Mutations in a minibinder against a Pseudomonas Sel1 repeat family protein

Target, a Sel1 repeat family protein from Pseudomonas: MSKYLTTLEIVPSTESLQAHRVREAAVLYIYLLTTKCKLLTGGIAKVILQQAPLEAEQTHTNVCSYAHPFKRLQSLPAGATDATIRECLIDDINESLISLATLKGWDTDPIHKLHAEIVKREYQFSGTSGRPLKNPSNTLTASAAWNTDQYINIGVLVQRSKDTPHEFFTATRIGISLGLFESLLGPVEWVNEKTVRLYQTNKRDYWEIDTSSREVIFHYPRAESNDAHGQFDLAKMYIDGWIVEQDFEQARLWLERAAAQGFSRAVKLLQRMINGDENLADPVMNSKK

Starting binder, 63 residues: MKDLFKEVKEKLKSDYKKGYIVFKEGDEVVLRDKFRGFELYVPNDNEEVDAEDVIRYVYFSFQ

This is the structural model for those sequences.
């Protein structure tokens, strides 16, 4: 049982705000709340903040649902910018959480500090991870880094000298998923004078980035070591656009290697691909009982 | 035999540990995406899927 809040869900009341757009607008708040803010709740692990005209609280087990007005968002004129929408939504979320914390008797100081940090960051979800690392000749530095448009762009931020602009090299673009984001943003390592690796947090899978050519190559060692299951996994990644840009030609090549080793799932999927099955990327799971 | 819960726990620990919560509910594995609040229920003995499938499906449910 968690003593801290670990999950925040935002439910807007209007059809003009889709779940994807709300999550894109609120990602900085949710990130800071769940990773940096130690909000003690005494057993509530998840809060669902609902936009509604009246305040209402319901708690079931370790989940608290709280309705509260989003007055700033509601007052926005037609044509408000994405940046303005983000700021208003974040400020409404913050006010709602402070109201809930006051109702519950939780210490609100961490929430105020979180909002001050958001203001300092100018409401932008971007940053670097770890210290900048020097290449062997000390002519370049690189840091694991990210920024956000409608996607989270994960890569490395490179600087040639202290007084030159930083240059961002994208390794991958993902939809707004903090779980996946935190799994993909691992350490960097220089391979030679011009090539840097960005590892995932597992320190096994990585991108190699040539800072002179801007070429980016994803490396999946399990597949590269001729493990049929790993080859099937990499093929599925290319089919689904999971962690890599979708590429059916690469998928076919990796499926062929796995199928040649007799991996039954690869044999079946390769046959579907040869037969022109248009549903190769469909989920294989039942999401409901 | 098949223990999908164990597979998912190990995969989260190695690759995805901060973004997801996994637990059992009866004979089912439940995987929750912390950011989205979405939960996926899969029978623990399902031999047609592995842990990576479960994690990919949770991700793509909101794309």

The site spans helices and loops of the target. The binder's second helix lies against target Trp242 and Met285, with Asp240 and Arg265 nearby. Its first helix approaches target Arg204, and its loops meet the stretch from target Ile176 to Ser183. All structures and binding outcomes here come from computation, and none has been measured.

The first variant, D15R/R36P, has lower predicted affinity than the start. Binder Asp15, in the first helix, forms a salt bridge with target Arg204, while binder Arg36, in a loop, rests against target Arg23. The variant cannot be placed reliably. Charge repulsion at position 15 and a proline-constrained loop are both plausible causes, but they cannot be separated.

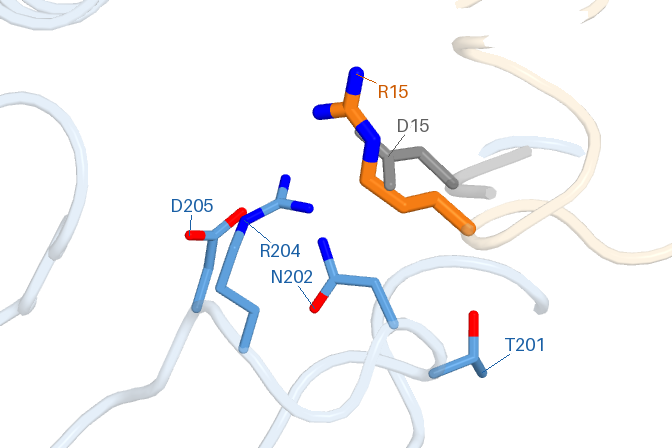
Binder D15R, overlaid on the earlier pose near target Thr201, Asn202, Arg204 and Asp205, with the old side chain gray, the new one orange and target residues blue. Throughout, dashed lines are the polar contacts of just the one model drawn; some don't hold up in repeat predictions, and the text doesn't count them.

V54E also has a negative predicted effect. Binder Val54, in the second helix, makes a nonpolar contact with target Met285. No dependable complex emerges with glutamate, whose charge probably suits a methionine neighbor poorly.

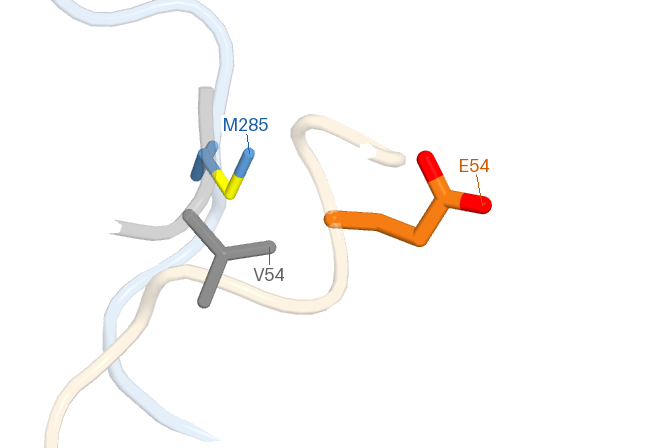
Binder V54E, overlaid on the earlier pose beside target Met285.

With E48K, predicted affinity is lower. Binder Glu48 lies in a loop and only grazes target Arg265. The variant's placement is uncertain, but lysine may turn a longer-range attraction to that arginine into repulsion.

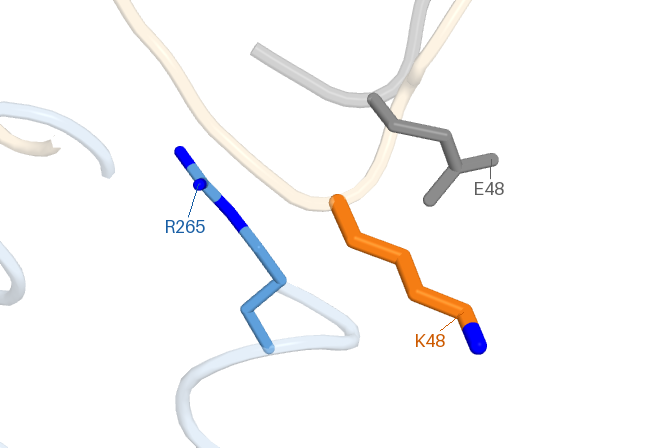
Binder E48K beside target Arg265.

E52G has a positive predicted effect and is carried forward. Binder Glu52, in the second helix, hydrogen-bonds to target Trp242, whereas glycine keeps no consistent contact. Elsewhere, binder Lys11 exchanges an unfavorable proximity to target Arg204 for a salt bridge with target Asp233, and binder Lys18 gains a backbone hydrogen bond to target Ser183. Removing the side chain may let the binder settle into a better fit.

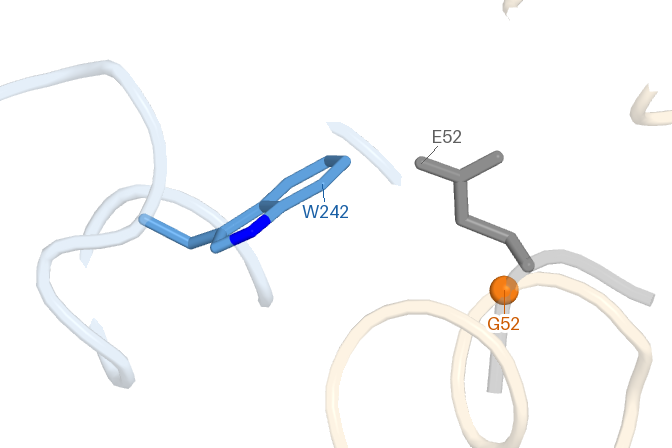
Binder E52G beside target Trp242.

Adding G19A to the E52G design makes predicted affinity much lower. Binder Gly19 sits in a loop that brushes target Gly179 and Glu182. The variant has no trustworthy pose, and these faint contacts do not explain so large a loss.

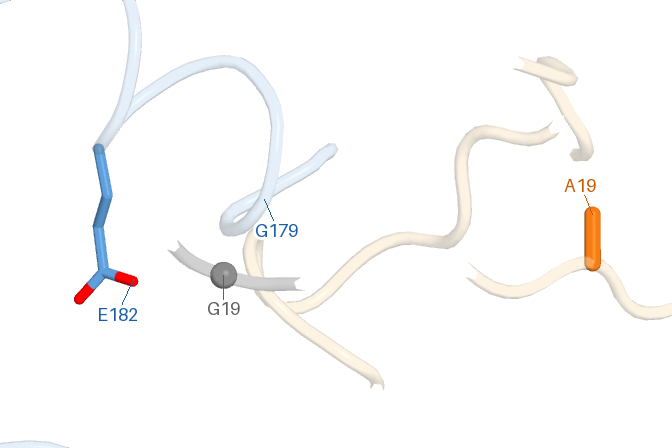
Binder G19A, overlaid on the earlier pose near target Gly179 and Glu182.

The predicted effect of S14D is strongly negative. Binder Ser14, in the first helix, hydrogen-bonds to target Arg204. Aspartate could in principle pair with that arginine, but no clear binding mode results. A second carboxylate beside binder Asp15, which is already near target Asp205, may concentrate too much negative charge.

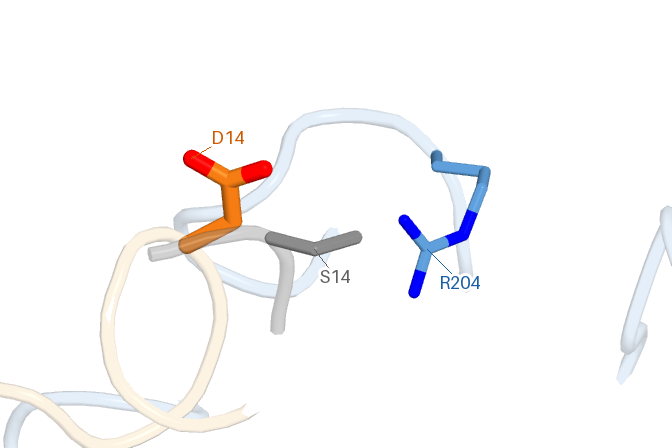
Binder S14D beside target Arg204.

Y16L gives far lower predicted affinity. Binder Tyr16 reaches from a loop to lie against target Ser183, Trp242 and Ile243. Leucine's contacts cannot be assigned, but its shorter, branched side chain probably cannot cover this surface as an aromatic ring does.

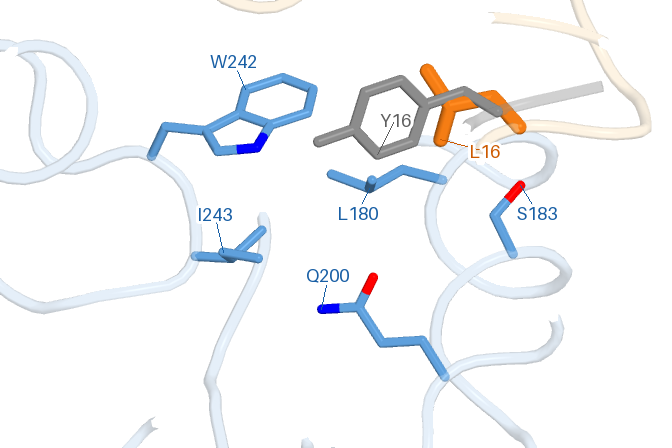
Binder Y16L among target Leu180, Ser183, Gln200, Trp242 and Ile243.

For G19Q/I21L, the predicted effect is large and negative. Binder Gly19 skims target Gly179 and Glu182, while binder Ile21, in the first strand, has no lasting target contact. Glutamine might crowd the interface, or leucine might disturb the binder's fold. With no reliable structure, neither can be singled out.

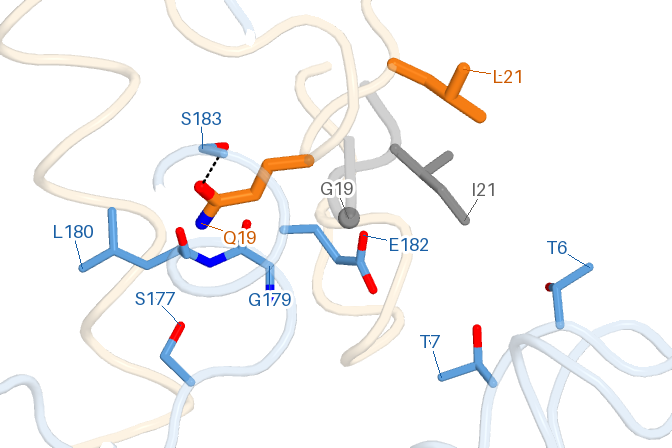
Binder G19Q/I21L with target Thr6, Thr7, Ser177, Gly179, Leu180, Glu182 and Ser183.

Predicted affinity is also much lower with D33T. Binder Asp33, in the second strand, hydrogen-bonds to target Ser177. The variant's position is unresolved, and the neutral, branched threonine may be unable to reproduce the carboxylate's bond.

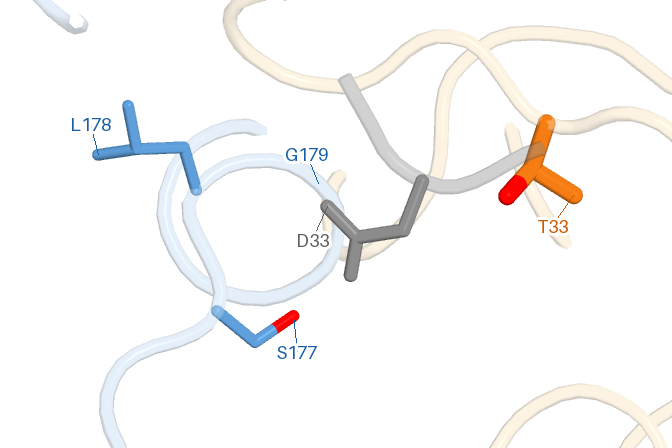
Binder D33T, overlaid on the earlier pose near target Ser177, Leu178 and Gly179.

F35Q leaves predicted affinity about unchanged and is not kept. Binder Phe35, in a loop, nestles against target Arg23, Val27, Ile30, Ile176 and Leu178, of which glutamine retains only Leu178. Binder Tyr20 also loses its contact with target Gly179, binder Asp33 loses its bond to target Ser177, and binder Lys2 comes near the like-charged target Arg265. The contacts do not explain the neutral result, which suggests that neither the phenyl ring nor the Ser177 bond is indispensable.

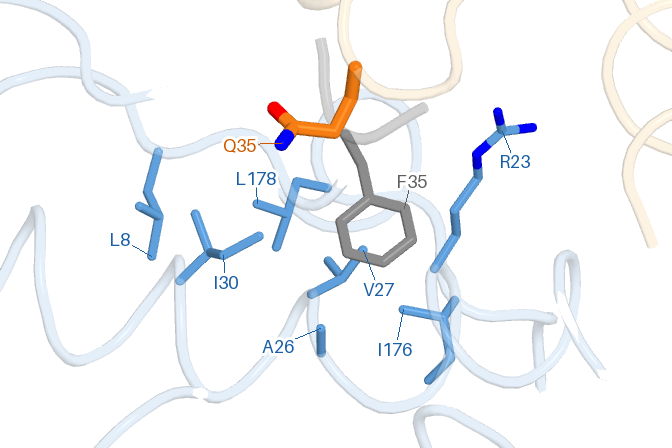
Binder F35Q among target Leu8, Arg23, Ala26, Val27, Ile30, Ile176 and Leu178.

K18N/F35Y has higher predicted affinity, and both mutations join E52G in the best design so far. Binder Lys18, in a loop, lies against target Glu182 and makes a backbone hydrogen bond to target Ser183, whereas asparagine only just reaches Glu182. Binder Tyr35 keeps the contact with target Leu178 but shifts toward target Thr34, Gly179 and Glu182, hydrogen-bonding to the glutamate. Binder Tyr20 loses its packing against target Gly179. The new hydroxyl may anchor the ring at a polar edge of the site, although the gain belongs to the pair.

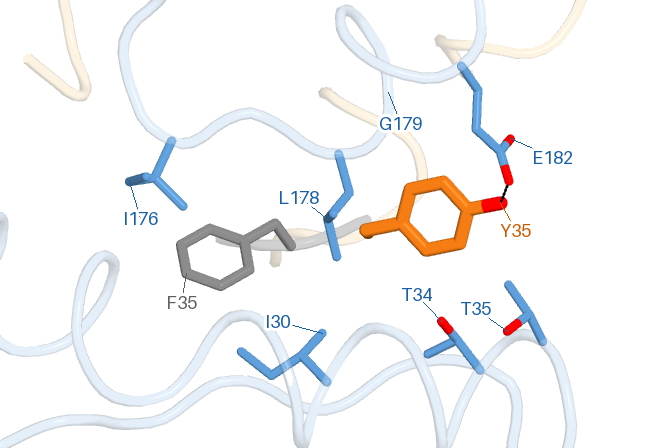
Binder F35Y among target Ile30, Thr34, Thr35, Ile176, Leu178, Gly179 and Glu182.

G19A, made on this new background, has a strongly positive predicted effect and is retained. Binder Gly19 lightly touches target Gly179, and alanine extends that light contact to target Leu180 and Ser183. In another loop, binder Lys34 gains a backbone hydrogen bond to target Thr7, and the backbones of binder Tyr35 and target Leu8 bond to each other. These gains seem to outweigh binder Tyr16 losing contact with target Leu180 and binder Asp15 nearing target Asp233. The same mutation was strongly unfavorable before K18N/F35Y, so that pair probably changes how the loops accommodate the methyl group.

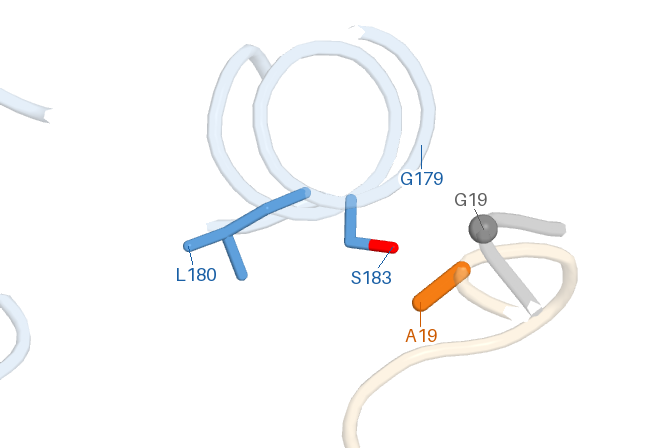
Binder G19A near target Gly179, Leu180 and Ser183.

Y20R makes predicted affinity far lower than that of the best design so far. Binder Tyr20, in a loop, has only marginal contact with target Ser177, and the arginine variant finds no convincing pose. That contact does not account for the loss, so the ring may instead support the loop's shape.

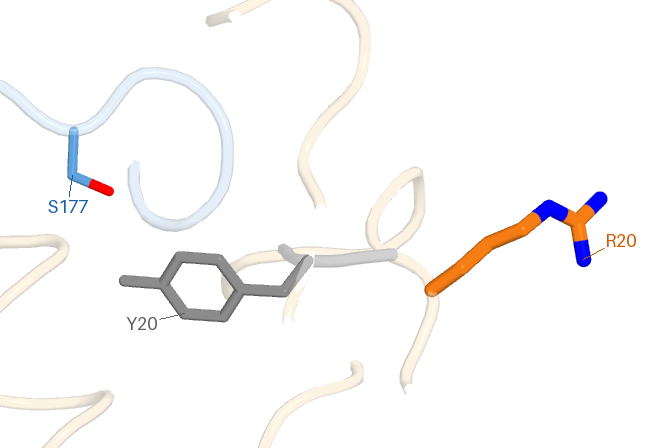
Binder Y20R, overlaid on the earlier pose beside target Ser177.

D27R/Y35V has a strongly negative predicted effect. Binder Asp27, in a loop, makes no stable target contact. Binder Tyr35 rests against target Thr34, Leu178 and Glu182, hydrogen-bonds to that glutamate, and pairs its backbone with target Leu8. The variant's contacts are uncertain. Valine lacks both the ring and the hydroxyl, a plausible cause, but the charge reversal at position 27 may contribute.

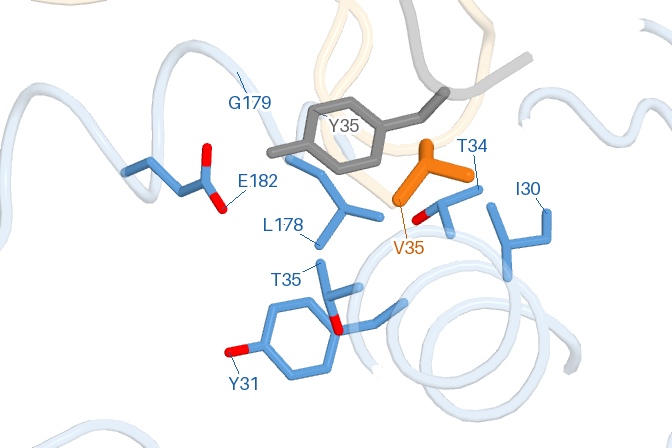
Binder Y35V, overlaid on the earlier pose among target Ile30, Tyr31, Thr34, Thr35, Leu178, Gly179 and Glu182.

The best design overall carries K18N/G19A/F35Y/E52G, and its predicted affinity is much higher than that of the start.

Final binder: MKDLFKEVKEKLKSDYKNAYIVFKEGDEVVLRDKYRGFELYVPNDNEEVDAGDVIRYVYFSFQ

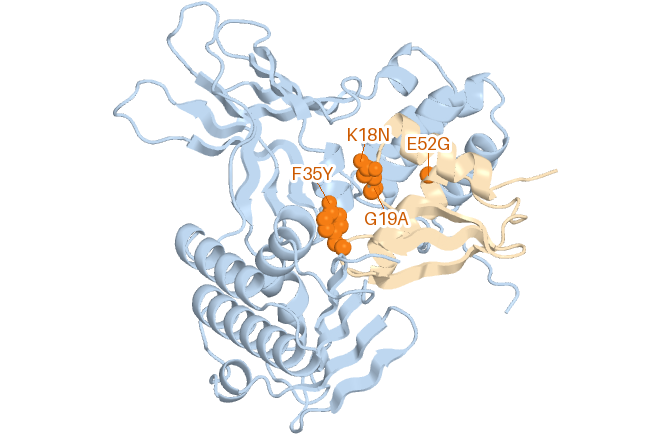
The whole final complex, with the target pale blue, the binder pale orange and side chains that differ from the start as orange spheres.

Against this target, the predictions favor nonpolar and aromatic cover for target Trp242 and Met285. Binder Tyr16, Ile55, Tyr59 and Phe60 meet the tryptophan, while binder Val42, Val49, Val54 and Tyr57 meet the methionine. Complementary polar groups complete the interface: binder Ser14 and Asp15 pair with target Arg204, binder Asp50 and Asp53 with target Arg265, and binder Lys11 and Arg56 with target Asp233. Of these binder positions, only 14, 15, 16 and 54 were varied, so the other roles rest on modelled contacts alone.

The predictions also favor glycine over glutamate at binder position 52, aspartate at 33, and tyrosine at 20. Asn18, Ala19 and Tyr35 are best taken together in the binder, since the alanine helps only in the design that carries the other two. Changes to avoid include an acid at 14 or 54, lysine at 48, leucine at 16, arginine at 20 and threonine at 33. D15R/R36P, G19Q/I21L and D27R/Y35V are disfavored as pairs.